Researcher: The target is archease from Nitrospirota: MEEFQVSEEIATGEMSLAARGDSLEGLFRATAKGLFETMVDTEEVRPEIGKELLLSADSIDRLLFHWLSELIQLRDRENLYFSFFEVKIERGPRHRIQGVAMGELIDPTRHPVRNEVAAIRSNPFQIVRRGEAWQVNILFDR

The starting design is a 64-residue minibinder: SRRRRSRSEREREREERRKKRKEQEEKLRKAFEVLLELEKAAGGNPPETLAEALQLIAKTLFSQ

Predicted starting complex, target first:
């Protein structure tokens, strides 16, 4: 099970993402999907071009932050939106991720922008374990 | 009544597209798992990246 919900604060326009998963891989997939669903209708983004992400960090919080931030940087460098995400996480003294994001070149007529997302806000940013699920709330910078 | 059937038809077509898309994505997830195991069995030295392999598979799964 993995799921997400994108929310907008009406008074400020601030966008946020709540995500949960039964595994860390599920959480990483859900947050990536939620991030791009905030920007665009991901059903209109064909998963045709693949990009590999190889990342490491000293904490799982930092690893997730890097995962989402690198996806944004790939969007900007490669002019891609993504709609399909997979990851393998190896925990250790340095946590590692081997990930893939699949998408296509941005086409303004097929991919009208829902919301601009410039970055992931670094604070607050904390993954929590609740029962058997991993959860996170993420704020976006516009 | 025609408006009702047309709206119902559009809704069904959207649901069918979403279901087909979900089934195709599940096949990609299974392909990712298999490719990871093959990479480990090959000693972490495959000729192509996981992303390139999935891209070829996706072309087959999502083509008409």
């Amino acid at each position: 099970m993995e799921e997400f919900q994108v929310s907008e604060e009406i008074a400020t326009g601030e966008m946020s993402l709540a995500a949960r998963g039964d595994s860390l891989e599920g959480l990483f997939r859900a947050t990536a999907k939620g991030l791009f669903e905030t920007m665009v209708d991901t059903e209109e983004v064909r998963p045709e071009i693949g990009k590999e992400l190889l990342l490491s960090a000293d904490s799982i919080d930092r690893l997730l932050f890097h995962w989402l931030s690198e996806l944004i940087q790939l969007r900007d460098r490669e002019n891609l939106y993504f709609s399909f995400f997979e990851v393998k996480i190896e925990r250790g003294p340095r946590h590692r991720i081997q990930g893939v994001a699949m998408g296509e070149l941005i086409d303004p007529t097929r991919h009208p922008v829902r919301n601009e997302v410039a970055a992931i806000r670094s604070n607050p940013f904390q993954i929590v374990r609740r029962g058997e699920a991993w959860q996170v709330n993420i704020l976006f910078d516009r | 009544s025609r408006r009702r059937r047309s709206r119902s038809e559009r809704e069904r077509e959207r649901e069918e597209r979403r279901k087909k898309r979900k089934e195709q994505e599940e096949k990609l997830r299974k392909a990712f798992e298999v490719l990871l195991e093959l990479e480990k069995a090959a000693g972490g030295n495959p000729p192509e990246t996981l992303a390139e392999a999935l891209q070829l598979i996706a072309k087959t799964l999502f083509s008409q």

Where does it sit?

Modeller: All structures and effects here are computed, with nothing measured in a lab. Two binder helices cover target strands bearing F84, V100 and M102, and the loop residue P47. Around this nonpolar patch lie the target's charged K33, E43, E52 and E86.

Researcher: What do R14I and G43E do?

Modeller: This mutant scores below the start, which stays. Neither position, in helix 1 and the loop respectively, holds a steady target contact before or after. The binder's L54 loses target V100 and M102, though no direct link to either swap is apparent.

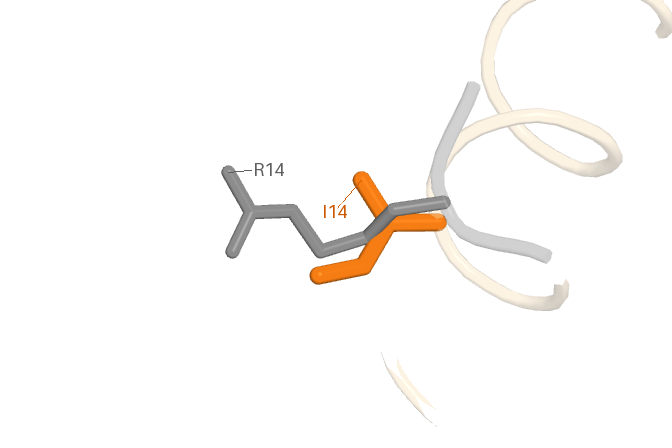
R14I, with no target residue near enough to draw; close-ups show old side chains gray, new ones orange and target residues blue. Dashes in these pictures mark polar contacts in a single prediction; the discussion ignores those that don't recur across predictions.

Researcher: And R29A with T49S?

Modeller: The pair is predicted to stabilize the complex, and both swaps carry forward. In helix 1, arginine made a salt bridge to target E86 and a backbone hydrogen bond to target F85, but sat near the target's own R29. Alanine gives up those bonds and still rests against target F84 and E86. Relief of charge repulsion may explain the gain, though the loop swap could contribute: both threonine and serine graze target E52.

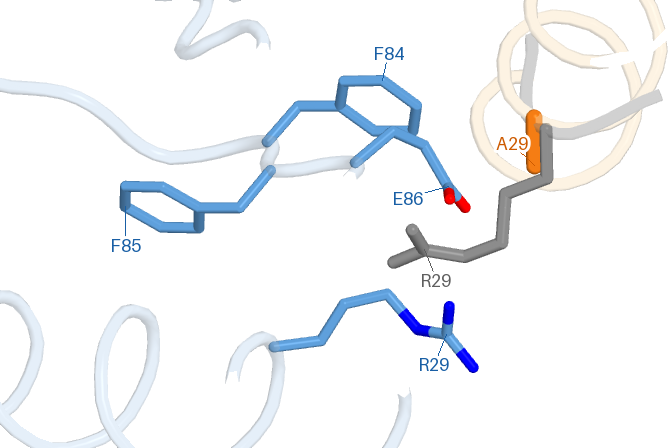
R29A beside target R29, F84, F85 and E86.

Researcher: What about F32M and Q55A?

Modeller: They score far below the best design so far, with no reliable placement of the binder. F32 in helix 1 lay against target E86, V87 and V100, while Q55 in helix 2 hydrogen-bonded to the target's G50 backbone. Losing either the flat ring or the amide could be responsible.

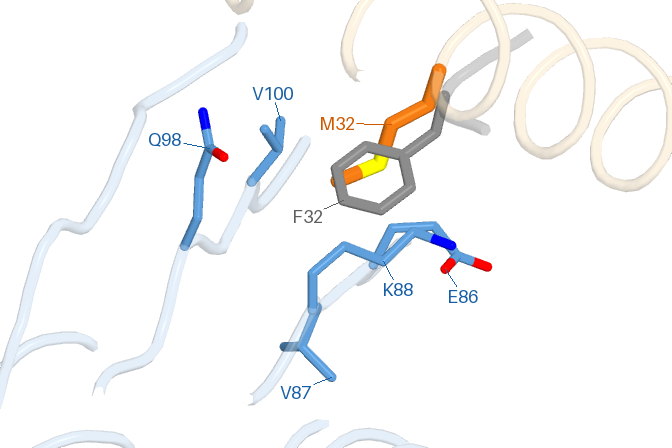
F32M among target E86, V87, K88, Q98 and V100.

Researcher: How does R14I fare with A42F?

Modeller: It is predicted to destabilize the complex greatly. Both swaps add nonpolar surface to helix 1, but neither position steadily engages the target before or after, so the contacts leave this unexplained.

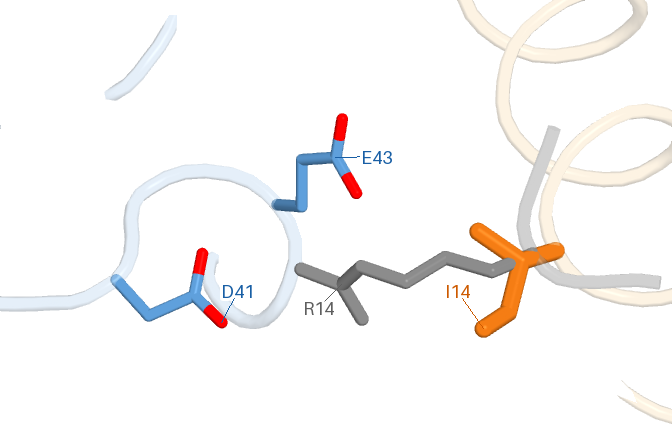
R14I near target D41 and E43.

Researcher: E25G and L28A?

Modeller: The mutant scores far below the best design so far, and its position becomes uncertain. Both helix 1 residues leaned on target F84, and E25 paired with target K33. The swaps remove charge and packing surface, and glycine may also loosen the helix.

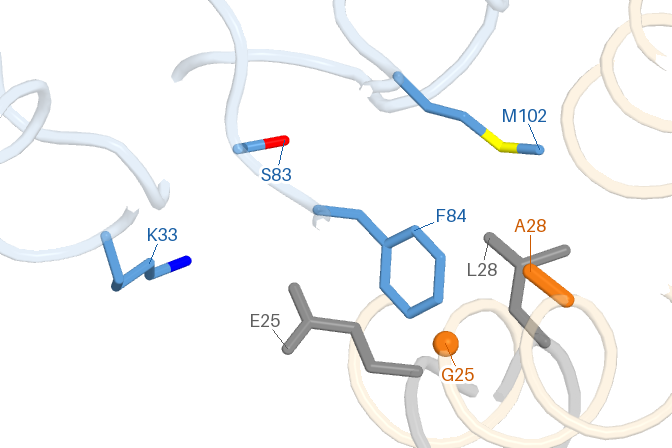
E25G and L28A with target K33, S83, F84 and M102.

Researcher: Suppose L28A comes with A58M.

Modeller: That is predicted to destabilize the complex. A28 still meets target F84, and M58 in helix 2 settles against target M102, which alanine only brushed. The milder loss hints that E25G mattered in the previous mutant, although M58 could be compensating here.

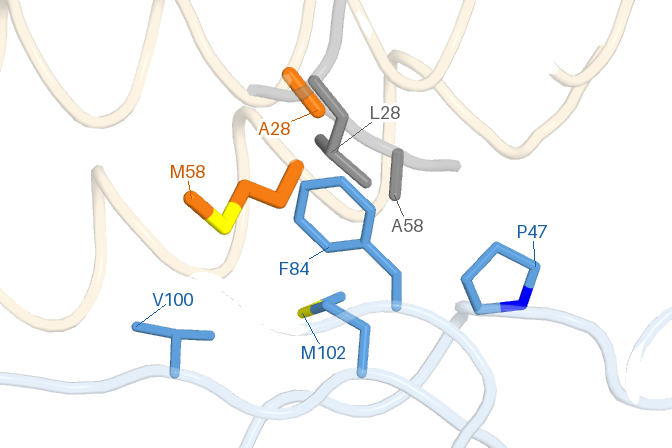
A58M and L28A with target P47, F84, V100 and M102.

Researcher: What happens with R21F and F32W?

Modeller: They score far below the best design so far. From helix 1, R21 hydrogen-bonded to target S83 and the backbone of target T42, E43 and V45. Phenylalanine occupies that area but cannot donate hydrogen bonds. W32 keeps the old ring's partners and adds target Q98, while the binder's L50 loses target Q98 and V100, perhaps through crowding.

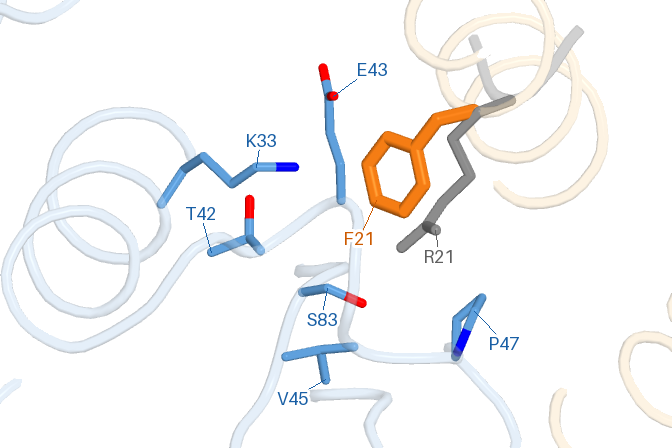
R21F amid target K33, T42, E43, V45, P47 and S83.

Researcher: And R18N plus A29L?

Modeller: A large destabilization is predicted, with no dependable arrangement of the complex. R18 in helix 1 formed a salt bridge with target E43, which neutral asparagine cannot replace. Leucine might also fit poorly against target F84 and E86, but the effects cannot be separated.

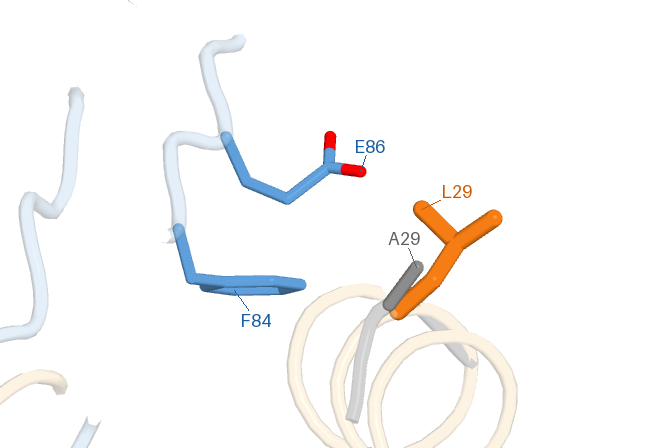
A29L next to target F84 and E86.

Researcher: What of A29E with L54S?

Modeller: This scores below the best design so far, and the binder shifts. E29 puts a negative charge beside target E86. In helix 2, small, polar serine gives up leucine's contacts with target V100 and M102. Repulsion and lost nonpolar packing are both plausible costs.

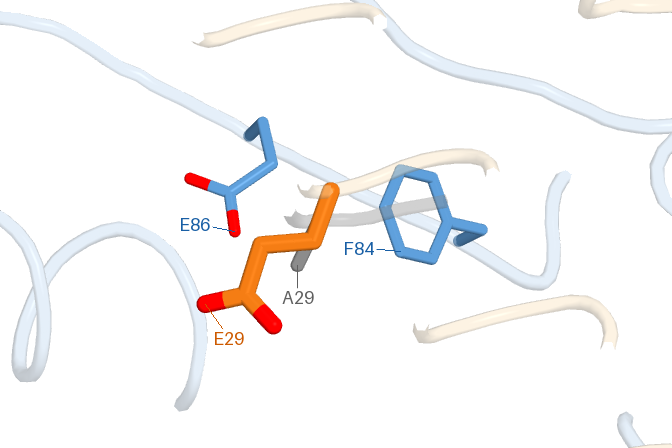
A29E next to target F84 and E86.

Researcher: Q55K and A58Y?

Modeller: Together they are predicted to destabilize the complex. Lysine loses glutamine's bond to the target's G50 backbone and only skims the surface. Y58 lies against target P47 and E48, but the binder's F62 leaves that proline, so tyrosine may merely displace an existing contact.

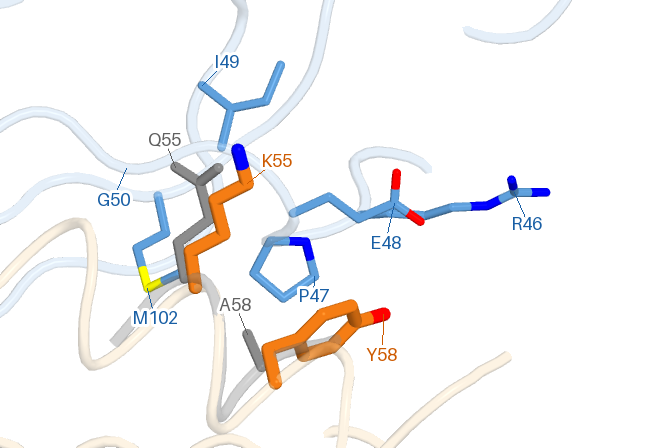
Q55K and A58Y with target R46, P47, E48, I49, G50 and M102.

Researcher: How do R17Y and F32Y compare?

Modeller: They score below the best design so far. Y17 in helix 1 bonds to the target's E43 backbone, where arginine just brushed target E44. Y32 keeps the ring's packing and adds backbone bonds to target K88 and Q98, while the binder's L50 loses that glutamine. The new hydrogen bonds may not repay the cost of stripping water from the hydroxyls.

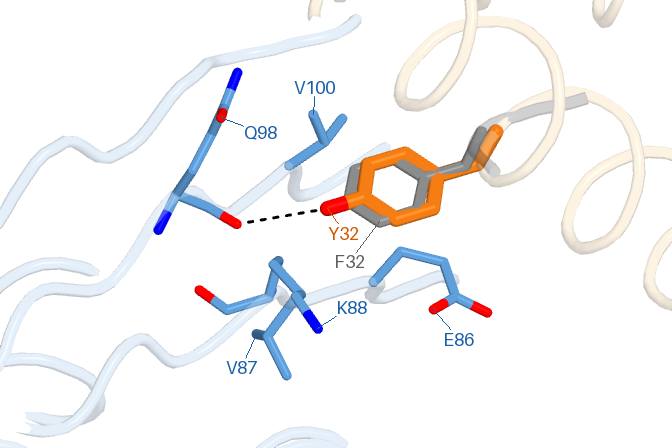
F32Y among target E86, V87, K88, Q98 and V100.

Researcher: What about R21A and L50N?

Modeller: This mutant is predicted to destabilize the complex severely. Alanine loses the whole R21 hydrogen-bond network, and asparagine abandons the helix 2 leucine's contacts with target Q98 and V100. The neighbouring A51 also comes away from target G50, K51 and E52, so two separate regions lose contact.

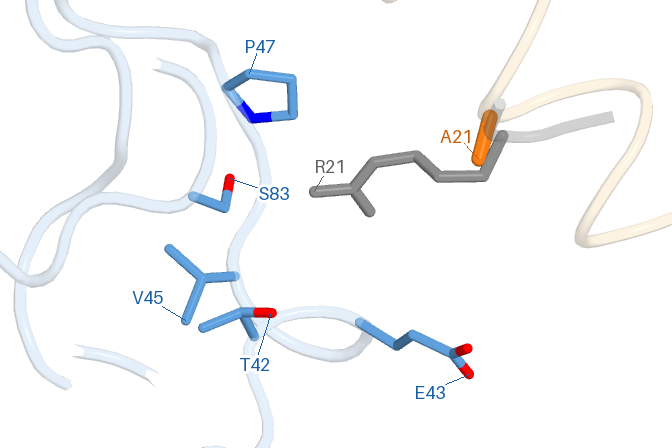
R21A facing target T42, E43, V45, P47 and S83.

Researcher: And A29W with Q55W?

Modeller: It scores far below the best design so far, and no trustworthy pose emerges. Tryptophan may be too broad for alanine's place against target F84 and E86, or unable to reproduce glutamine's bond to target G50.

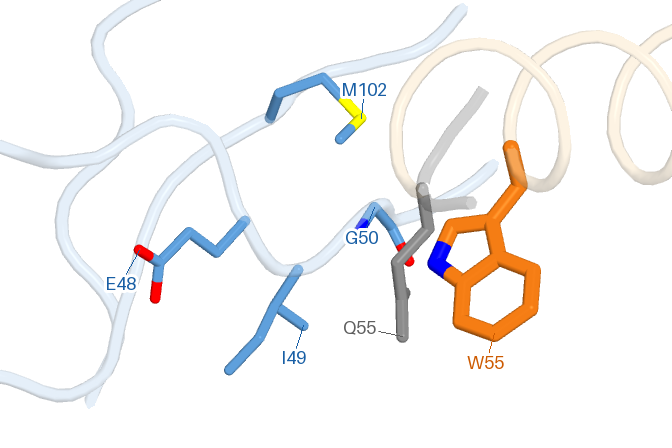
Q55W beside target E48, I49, G50 and M102.

Researcher: What do R21M and E39K give?

Modeller: They are predicted to destabilize the complex greatly. Methionine is long but lacks arginine's hydrogen-bond donors, and hardly reaches target E43. K39 in helix 1 trades a hydrogen bond with target Q98 for a salt bridge with target E52, which does not rescue the mutant.

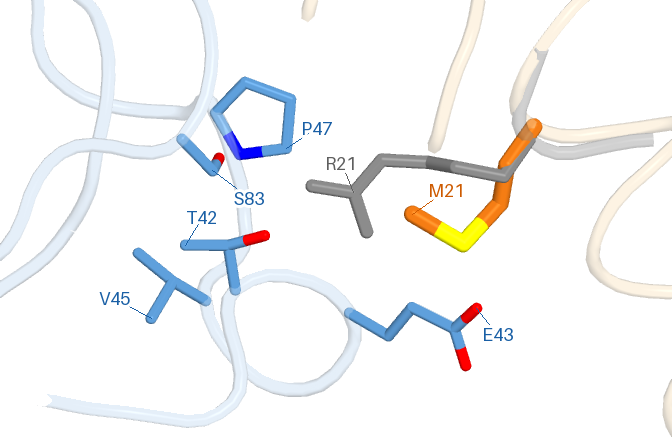
R21M facing target T42, E43, V45, P47 and S83.

Researcher: And R21M with E25D?

Modeller: That also scores far below the best design so far. M21 makes only glancing contacts. D25 still touches target F84 but loses the salt bridge to target K33, probably because aspartate is one carbon shorter.

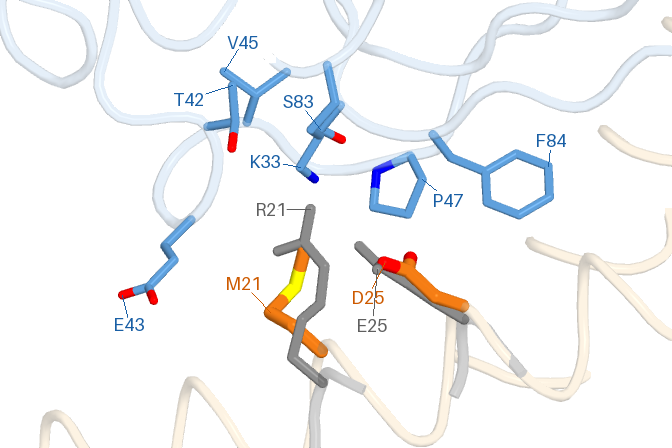
R21M and E25D with target K33, T42, E43, V45, P47, S83 and F84.

Researcher: How about S8G and E48F?

Modeller: The mutant scores above the best design so far, so both swaps are kept. Neither position 8 in helix 1 nor position 48 in the loop steadily contacts the target, before or after. The binder's L50 gains contact with target E52, possibly through a loop adjustment, but the cause of the improvement is unclear.

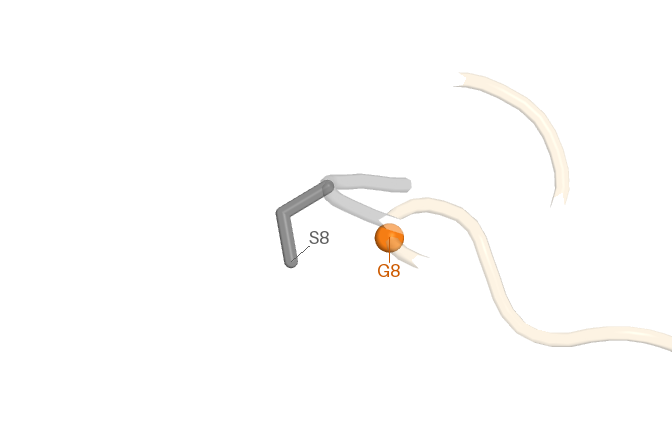
S8G, with no target residue near enough to draw.

Researcher: E25D with L54Y?

Modeller: The pair is predicted to destabilize the complex strongly. D25 again misses target K33. Y54 retains target V100 and M102 and adds F84, yet the neighbouring Q55 loses its bond to target G50, suggesting that the larger ring nudges helix 2.

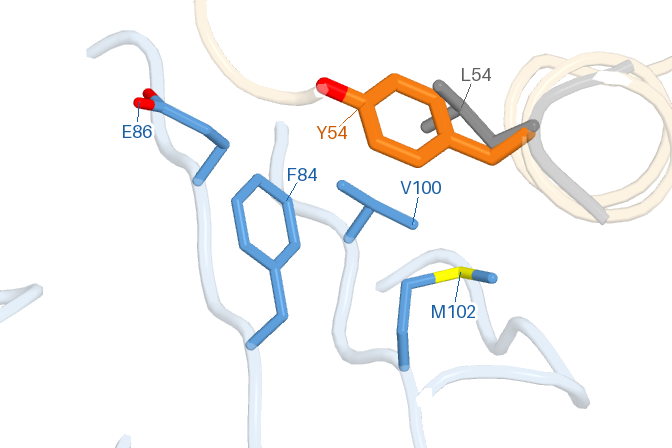
L54Y among target F84, E86, V100 and M102.

Researcher: And A51S with A58V?

Modeller: It scores about level with the best design so far and is not adopted. Serine keeps alanine's contacts with target G50, K51 and E52, so a small polar group seems tolerated. V58 rests on target E48, while the binder's F62 loses target P47 and its R21 loses target S83, changes that may offset each other.

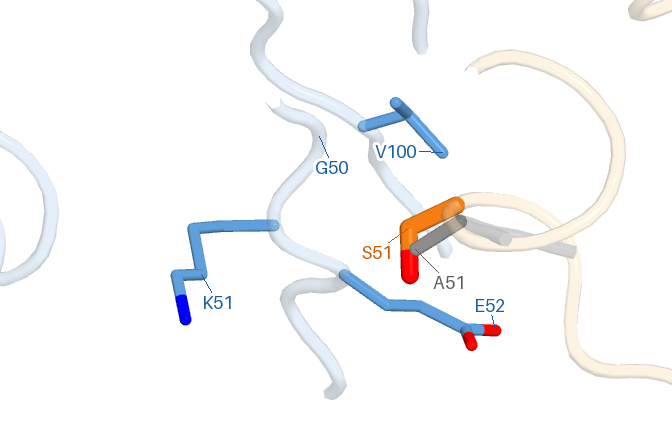
A51S against target G50, K51, E52 and V100.

Researcher: Which design is best overall?

Modeller: The one carrying S8G, R29A, E48F and T49S, which scores far above the start and has a confidently predicted interface: SRRRRSRGEREREREERRKKRKEQEEKLAKAFEVLLELEKAAGGNPPFSLAEALQLIAKTLFSQ

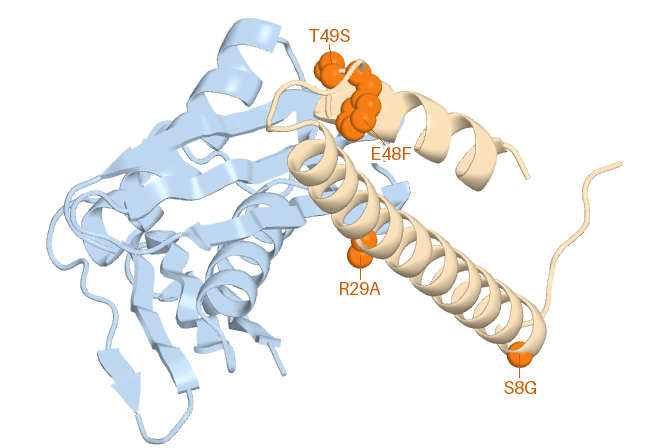
The final complex, with the target pale blue, the binder pale orange and side chains differing from the start as orange spheres.

Researcher: What does this target want from a binder?

Modeller: Swaps came in pairs, so individual roles are inferred. At the polar edge, the predictions favor R21 donating hydrogen bonds to the target backbone, E25 reaching target K33, and R18 pairing with target E43. Across the strands, they favor L28, F32, L50 and L54 covering target F84, V100 and M102. They also favor alanine at 29, a small residue at 51, and Q55 bonding to the target's G50 backbone. G8, F48 and S49 accompany the gains without a clear interface role.

The predictions argue against removing the donors at 21, shortening 25, trimming the nonpolar side chains, or placing like charges together at 29. Extra contacts are no guarantee either: mutants with larger aromatics at 32, 54 or 58 gain some, lose others and score lower.